# A minibinder at a phenylalanine patch of RecX

A phenylalanine at the end of a helix, with arginines close by on either side, marked the site on the regulatory protein RecX from Ekhidna where a 63-residue minibinder was modelled. All structures and changes in binding described here were computed, and none was measured.

The target sequence: MARNLGIKEAKQRAGRFCAFRERSPNELLEKIQSWGLSEESAAKLVAELTKEGFVDEQRFANAYCNDKFEFNSWGKNKIKASIYSHKLSSTALQEALDRIDPEKYAERLFDLAKTKWERLSSEEKLKRKQKTVSYLANKGFEQDLIWAAIEKLEAESL

The starting binder: MSEEEEDELFEEAVEEIVKNKSSDEYIREVFEAFGRMVRANRMSSRLDKPASLEKIRKLIESQ

Predicted complex (target, then binder):
């Protein structure tokens, strides 16, 4: 019989995988399956490691959303799209997004908008607006907030 | 270096640490080596050194 990773060894390896970086339960499940375990066995190990504190859906969600906003300057739409493969409950995702400070979020959006806007000072006015909106939308910011930021920049340009 | 490459290197180092039941001094040296690599790439809420050390200690104890 070909040598297979035993359950005890798989659990130890899964624990090491969780020790370096916060993992989602789904990420851990898929990783364990990649070692050749059935989905049923992998789900059992995920449940055990969750009980032991090695993995936690909400802890992962909070850390992920914070990192993408704070260090990648992503808006919530891009964060949602990026985290989709982790199959978080809607509650866990919404709670993590809600932890982002709304004043910091608005300030970051405005700062990005201002930097892009000023970089485009030689553009025709409509094109400048369109390029700034496209840039911010691509970073995942909400359309109503983007337009509010642009209106503020237009008022300050005078 | 990609996040996956960092994970693989770290997993290999921790496997040896757990297998050998390495001293706290050696574990700290390994984290210092990874600290420069990780710090240069990202500041991250997913990387929590005290939590990582606690998880490694649990793995050693389960040997």
């Amino acid at each position: 019989m070909a040598r297979n990773l035993g359950i005890k060894e798989a659990k130890q390896r899964a624990g090491r995988f969780c020790a370096f970086r916060e993992r989602s339960p789904n990420e851990l499940l898929e990783k364990i399956q990649s070692w050749g375990l059935s989905e049923e066995s992998a789900a059992k190990l995920v449940a055990e490691l969750t009980k032991e504190g090695f993995v936690d859906e909400q802890r992962f969600a909070n850390a992920y959303c914070n990192d993408k906003f704070e260090f990648n300057s992503w808006g919530k739409n891009k964060i949602k799209a990026s985290i989709y493969s982790h199959k978080l409950s809607s509650t866990a995702l919404q709670e993590a997004l809600d932890r982002i400070d709304p004043e910091k979020y608005a300030e970051r959006l405005f700062d990005l908008a201002k930097t892009k806007w000023e970089r485009l000072s030689s553009e025709e006015k409509l094109k400048r607006k369109q390029k700034t909106v496209s840039y911010l939308a691509n970073k995942g910011f909400e359309q109503d907030l983007i337009w509010a930021a642009i209106e503020k920049l237009e008022a300050e340009s005078l | 270096m990609s996040e996956e490459e960092e994970d693989e290197l770290f997993e290999e180092a921790v496997e040896e640490i757990v297998k050998n039941k390495s001293s706290d001094e050696y574990i700290r040296e390994v984290f210092e080596a990874f600290g420069r690599m990780v710090r240069a790439n990202r500041m991250s809420s997913r990387l929590d050194k005290p939590a990582s050390l606690e998880k490694i200690r649990k793995l050693i104890e389960s040997q």

The binder's first helix lay against that residue, target Phe20, and paired its acidic side chains with target Arg13, Arg16, Arg21 and Arg23. The loop after its second helix reached target Asp67 and Phe71, and its third helix covered target Phe54. Each mutant was made from, and compared with, the best design so far, called the parent sequence.

## 1. Methionine at position 55

The first mutant had methionine in place of Lys55. This third-helix lysine had formed a salt bridge with target Glu22, hydrogen-bonded to the backbone of target Cys18, and rested against target Ala19 and Phe54. Following the mutation, the target was predicted to be bound less well than by the parent sequence. No reliable pose emerged, but methionine could supply neither charge nor a hydrogen-bond donor, which probably explained the loss.

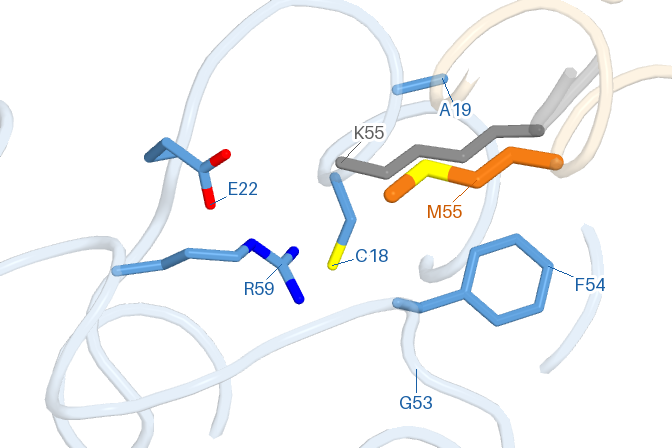
Methionine (new, orange) in place of Lys55 (old, gray), with target residues including Cys18, Glu22 and Phe54 in blue. Dashes in these pictures mark polar contacts in a single prediction; only those that persist from model to model count as bonds in the text.

## 2. Positions 7, 11 and 28

This mutant carried glutamine in place of Asp7, methionine in place of Glu11 and asparagine in place of Arg28. In the first helix, Asp7 had paired with target Arg21 and Arg23, and Glu11 with target Arg13 and Arg16; Arg28, in the second, had no steady partner. If these mutations were made, the model indicated, binding would probably improve, and the mutant became the parent sequence.

Gln7 lay against target Phe17 and Phe20 and hydrogen-bonded to target Arg23, while Met11 stretched along target Arg13, Arg16 and Phe17. Covering aromatic surface may have outweighed the lost salt bridges, although no single mutation could be credited.

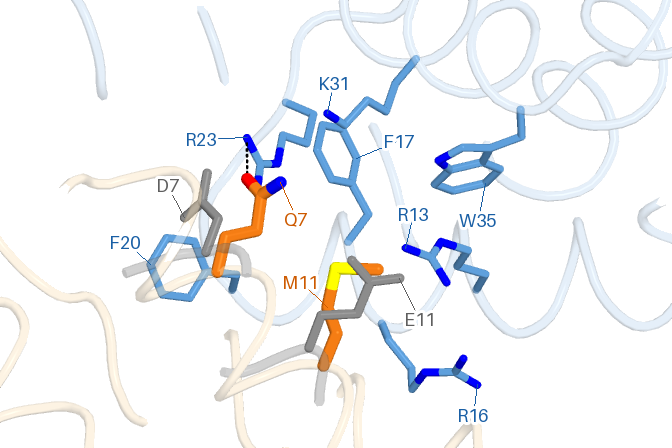
Methionine in place of Glu11 and glutamine in place of Asp7, near target Arg16, Phe17, Phe20 and Arg23.

## 3. Positions 10, 44 and 55

Asparagine in place of Phe10 came with alanine in place of Ser44 and threonine in place of Lys55. Phe10 had touched target Ala19 and Phe20, loop residue Ser44 had no lasting contact in this parent, and Lys55 had bridged to target Glu22. Predicted affinity fell far below that of the parent sequence, and the binder could not be placed with confidence. Losing the ring, the charge or both was the likely cause.

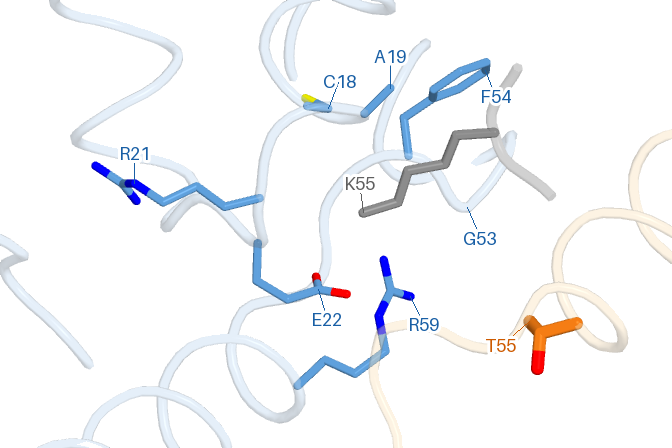
Threonine in place of Lys55, laid onto the parent's pose beside target Cys18, Glu22 and Phe54.

## 4. Positions 55 and 59

The third helix received arginine in place of Lys55, the partner of target Glu22, and phenylalanine in place of Leu59, which had fitted against target Gly15, Arg16 and Phe54. In computed binding, the mutant was severely impaired. It gave no dependable pose. Because positive charge and hydrophobicity were both conserved, the larger size or different shape of either side chain may have been responsible.

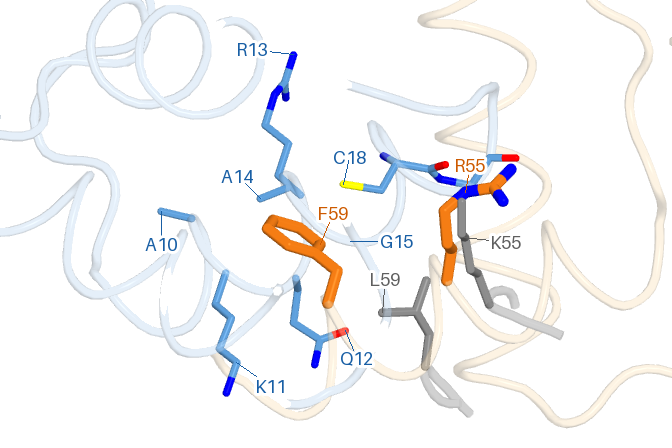
Arginine in place of Lys55 and phenylalanine in place of Leu59, laid onto the parent's pose near target Gln12, Gly15 and Cys18.

## 5. Methionine at position 46

The loop took methionine in place of Arg46, which in this parent leaned on target Phe71. Following the mutation, the complex was predicted to be about equally stable, and the parent sequence was kept. In a shifted pose, Met46 settled among target Arg21, Glu22, Phe60, Ala63 and Tyr64, while binder Gln7 lost its hold on target Phe17 and Arg23. Gains and losses appeared to cancel.

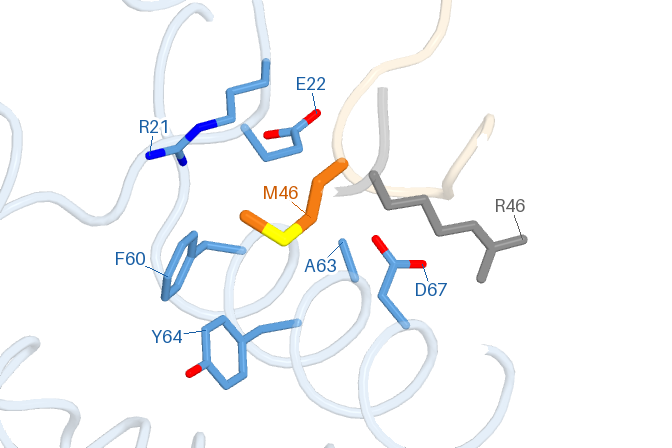
Methionine in place of Arg46 near target Glu22, Phe60 and Tyr64, with the parent laid onto the new pose.

## 6. Tryptophan at position 10

Tryptophan in place of Phe10 enlarged the first-helix ring that met target Ala19 and Phe20. With this mutation, the target was expected to be bound far more weakly than by the parent sequence. No trustworthy pose was obtained, so the natural explanation, a space too tight for the indole ring, remained an inference.

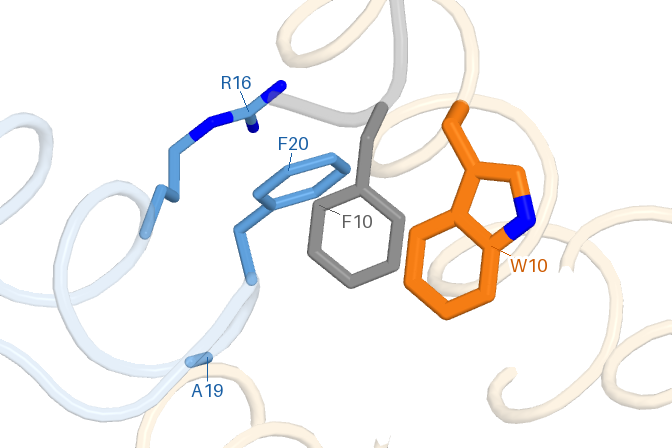
Tryptophan in place of Phe10, beside target Arg16, Ala19 and Phe20.

## 7. Isoleucine at position 6

This mutant had isoleucine in place of Glu6, a first-helix residue that only grazed target Phe20. Were the mutation made, binding was predicted to improve greatly, and the mutant became the parent sequence.

Ile6 packed against target Phe20, as did binder Met43, and binder Ser44 gained a hydrogen bond to target Lys68. A branched hydrocarbon probably suited the ring better than a carboxylate, which is costly to strip of water.

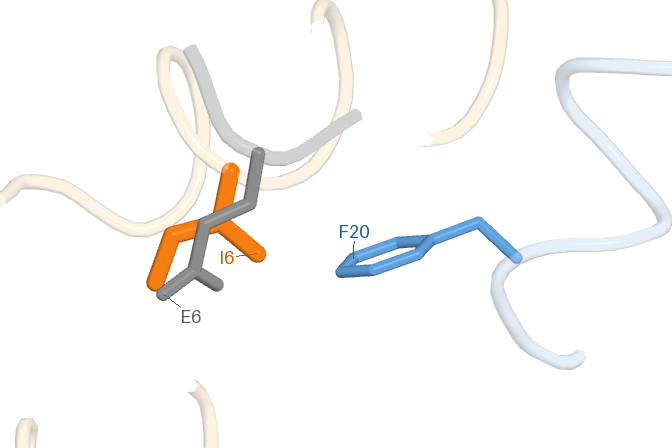
Isoleucine in place of Glu6, beside target Phe20.

## 8. Lysine at position 6

Lysine in place of Ile6 put a positive charge at the position that now touched target Phe20. Modelled affinity dropped sharply relative to the parent sequence. The binder adopted a different pose in which Lys6 had no steady contact. Both charged residues tried here thus ranked far below isoleucine, suggesting a preference for nonpolar surface.

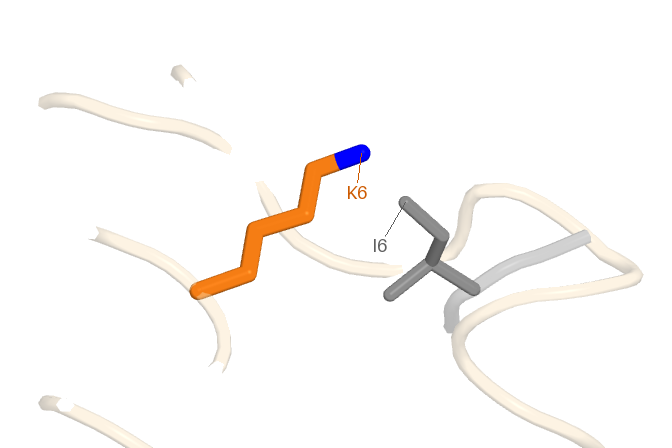
Lysine in place of Ile6, with the parent laid onto the new pose and no target residue near enough to draw.

## 9. Positions 46, 50 and 63

Methionine in place of Arg46 was combined with glutamate in place of Pro50 and alanine in place of Gln63. Arg46 had touched target Phe71, whereas Pro50, in the third helix, and the terminal Gln63 had no regular partners. In predicted binding, the mutant was greatly impaired, and its pose was uncertain. The contacts did not explain this. Since Met46 had been tolerated in an earlier parent, an effect of losing the proline on the binder's own shape was one possibility.

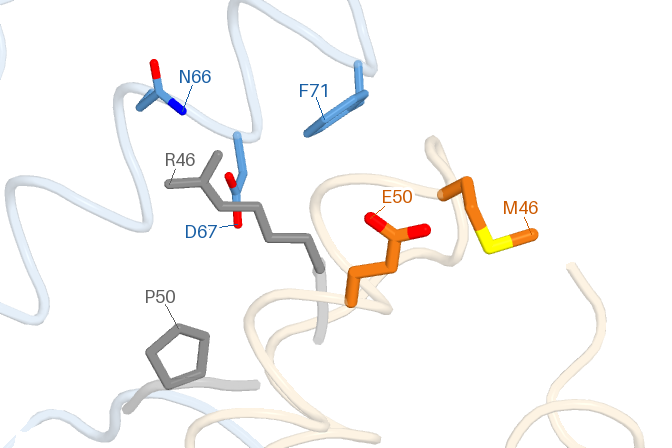
Methionine in place of Arg46 and glutamate in place of Pro50, laid onto the parent's pose near target Asn66, Asp67 and Phe71.

## 10. Positions 11 and 45

Glutamate in place of Met11 accompanied histidine in place of Ser45. Met11 had lain along target Arg16 and Phe17, and Ser45, in the loop, had brushed target Arg21 and Asp67. Following these mutations, the modelled complex was about as stable as before, and the parent sequence stood. Glu11 kept the same packing partners and His45 met target Arg21. Methionine therefore seemed dispensable, unless the histidine masked its loss.

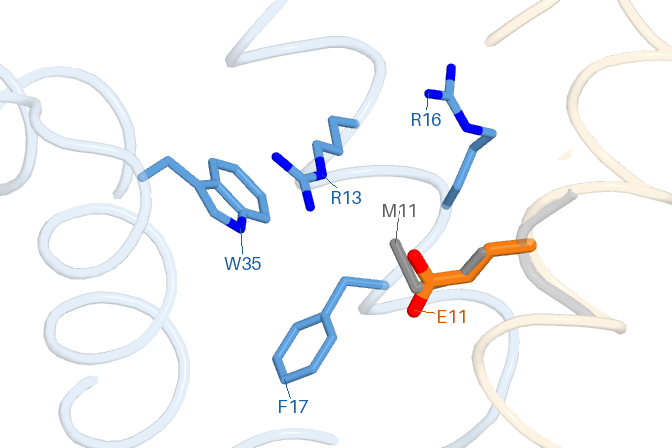
Glutamate in place of Met11, near target Arg13, Arg16, Phe17 and Trp35.

## 11. Valine at position 46

Valine in place of Arg46 shortened the loop side chain that reached target Phe71. After the mutation, the target was predicted to be bound about as well as by the parent sequence, which was retained. Val46 rested on target Phe20 and Arg21, and binder Ser44 switched its hydrogen bond from target Lys68 to Asp67. The loop apparently had several comparable arrangements.

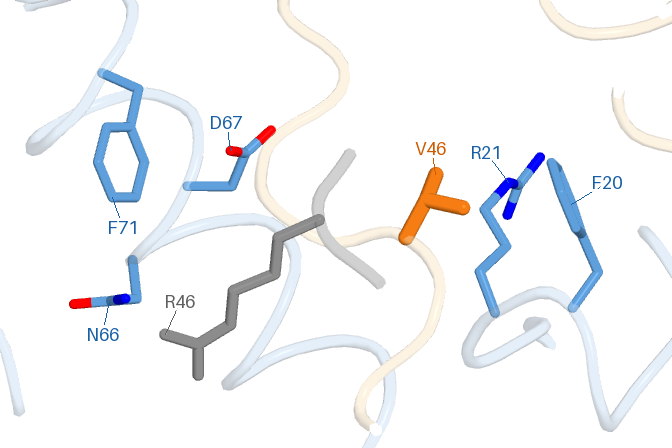
Valine in place of Arg46, with target Phe20, Arg21, Asp67 and Phe71.

## 12. Glutamine at position 15

Glutamine in place of Glu15 neutralized a first-helix residue that had both packed and formed a salt bridge with target Arg16. If this mutation were made, binding would be expected to stay much the same, so the parent sequence remained. Gln15 preserved the packing alone. The salt bridge probably added little, as is common where water competes for the charges.

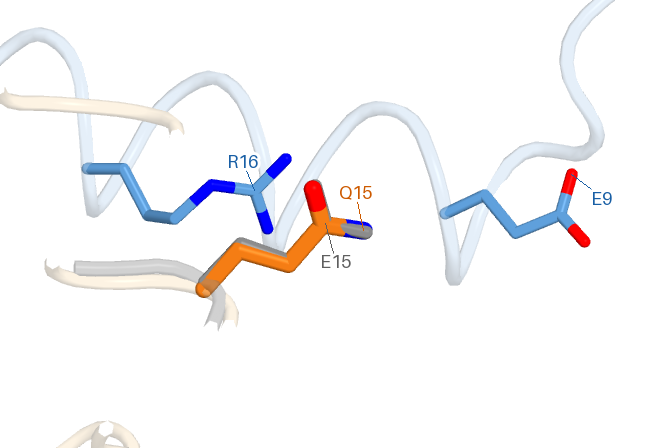
Glutamine in place of Glu15, near target Glu9 and Arg16.

## 13. Positions 45, 46 and 59

This mutant had alanine in place of each of Ser45, Arg46 and Leu59. The serine had skimmed target Arg21 and Asp67, the arginine had met target Phe71, and the leucine had covered target Gln12, Gly15, Arg16 and Phe54. Computed affinity was much lower than that of the parent sequence. The pose changed, and none of these alanines held a steady contact. Given the tolerance seen at position 46, the leucine was the likeliest loss, though it was not tested alone.

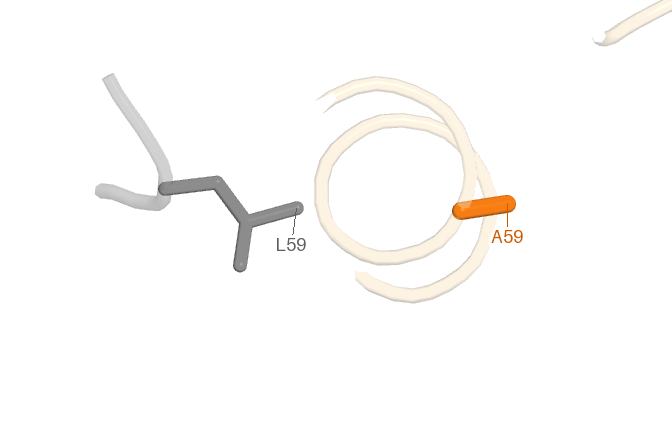
Alanine in place of Leu59, with the parent laid onto the new pose and no target residue close enough to show.

## 14. Positions 3 and 45

Glutamine in place of Glu3 was paired with phenylalanine in place of Ser45. Glu3, early in the first helix, had formed a salt bridge with target Arg21, which Ser45 touched only lightly. In predicted binding, the mutant was improved, and it became the parent sequence.

Gln3 hydrogen-bonded to target Arg21, and Phe45 packed against target Phe20 and Arg21, while binder Met43 lost contact with that Phe20. An aromatic ring plausibly suited both a phenyl group and an arginine, but the two mutations were not separated.

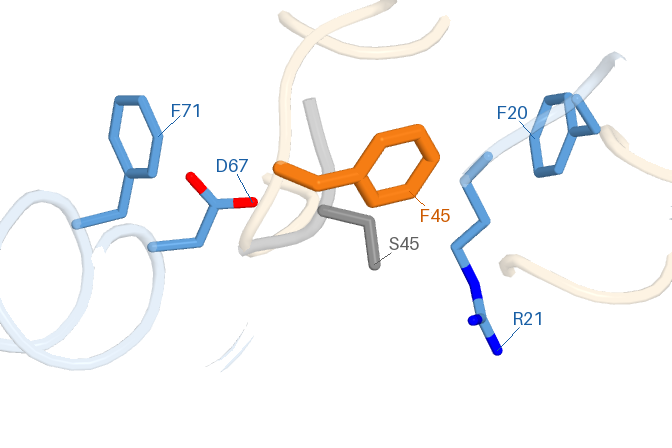
Phenylalanine in place of Ser45, with target Phe20, Arg21, Asp67 and Phe71.

## 15. Arginine at position 45

Arginine in place of Phe45 exchanged the ring on target Phe20 and Arg21 for a cation. Following the mutation, the complex was predicted to be far less stable. The pose shifted, Arg45 found no steady partner, and binder Gln3 lost its bond to target Arg21. Lost packing and repulsion from that arginine may both have contributed.

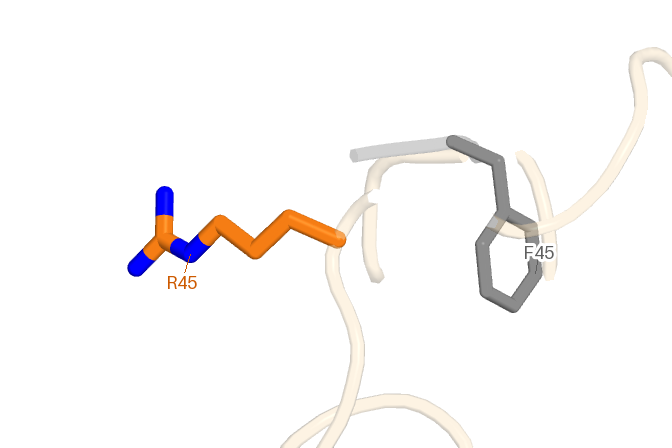
Arginine in place of Phe45, with the parent laid onto the new pose and no target residue within drawing range.

## 16. Positions 4 and 62

The mutant carried tryptophan in place of both Glu4 and Ser62. Glu4, in the first helix, had scarcely reached target Lys31, and Ser62, in the third, had hydrogen-bonded to target Gln12. With these mutations, the target was predicted to be bound much less well than by the parent sequence.

Trp4 met target Lys31, and Trp62 lay among target Lys11, Leu49, Glu52 and Phe54. The pose shifted, however, parting binder Ile6 from target Phe20 and binder Gln7 from target Phe17. New contacts at the edges seemed to come at the expense of central ones.

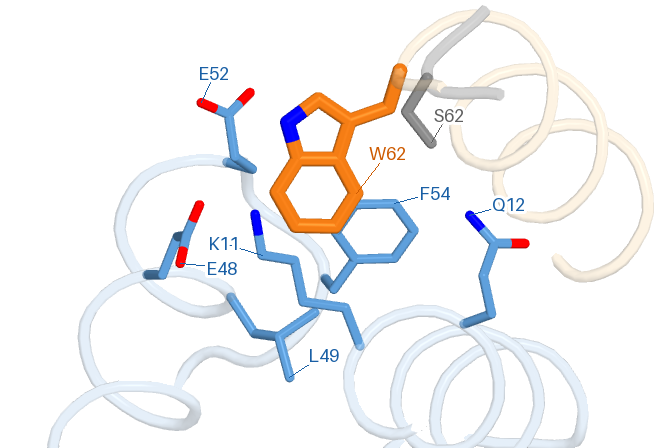
Tryptophan in place of Ser62, near target Lys11, Leu49, Glu52 and Phe54.

## 17. Glutamine at position 62

Glutamine in place of Ser62 lengthened the polar partner of target Gln12. If the mutation were made, modelled binding would probably be little changed, and the parent sequence was kept. Gln62 hydrogen-bonded to target Glu52 instead, apparently an even exchange.

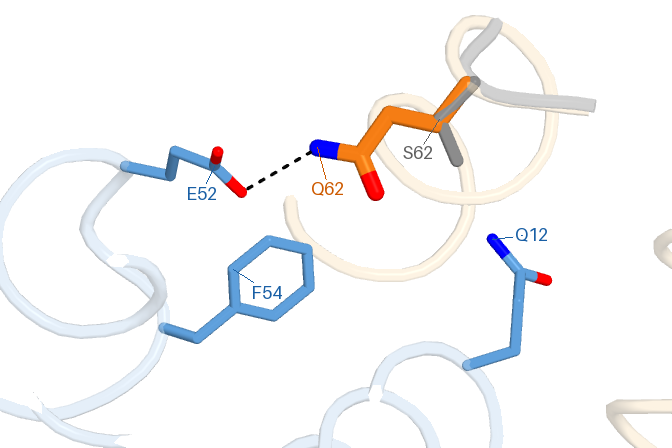
Glutamine in place of Ser62, with target Gln12, Glu52 and Phe54.

## The final design and the preferences of the site

The best design was mutant 14, predicted to bind far better than the start through a confidently modelled interface. It differed from the start by Gln3, Ile6, Gln7, Met11, Asn28 and Phe45.

Its sequence: MSQEEIQELFMEAVEEIVKNKSSDEYINEVFEAFGRMVRANRMSFRLDKPASLEKIRKLIESQ

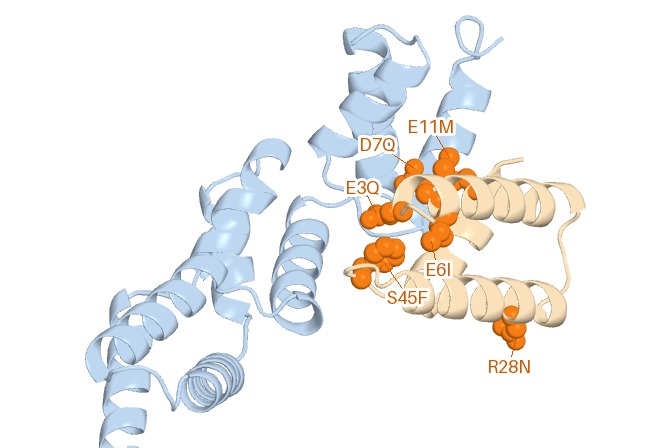
The final complex, with the target pale blue, the binder pale orange and side chains that differ from the start as orange spheres.

The predictions favored surrounding target Phe20 with uncharged binder side chains: a branched aliphatic residue at 6, phenylalanines at 10 and 45 and, less certainly, glutamine at 7. In the third helix they favored lysine at 55, facing target Glu22 and the backbone of target Cys18, and probably leucine at 59 against target Phe54. Binder positions 15, 46 and 62, and apparently 11, allowed some latitude.

The changes to avoid, by these predictions, were a charge at binder position 6, arginine at 45, a larger ring at 10, replacement of Lys55, and bulky additions at the edges that drew the first helix away from the target's phenylalanines.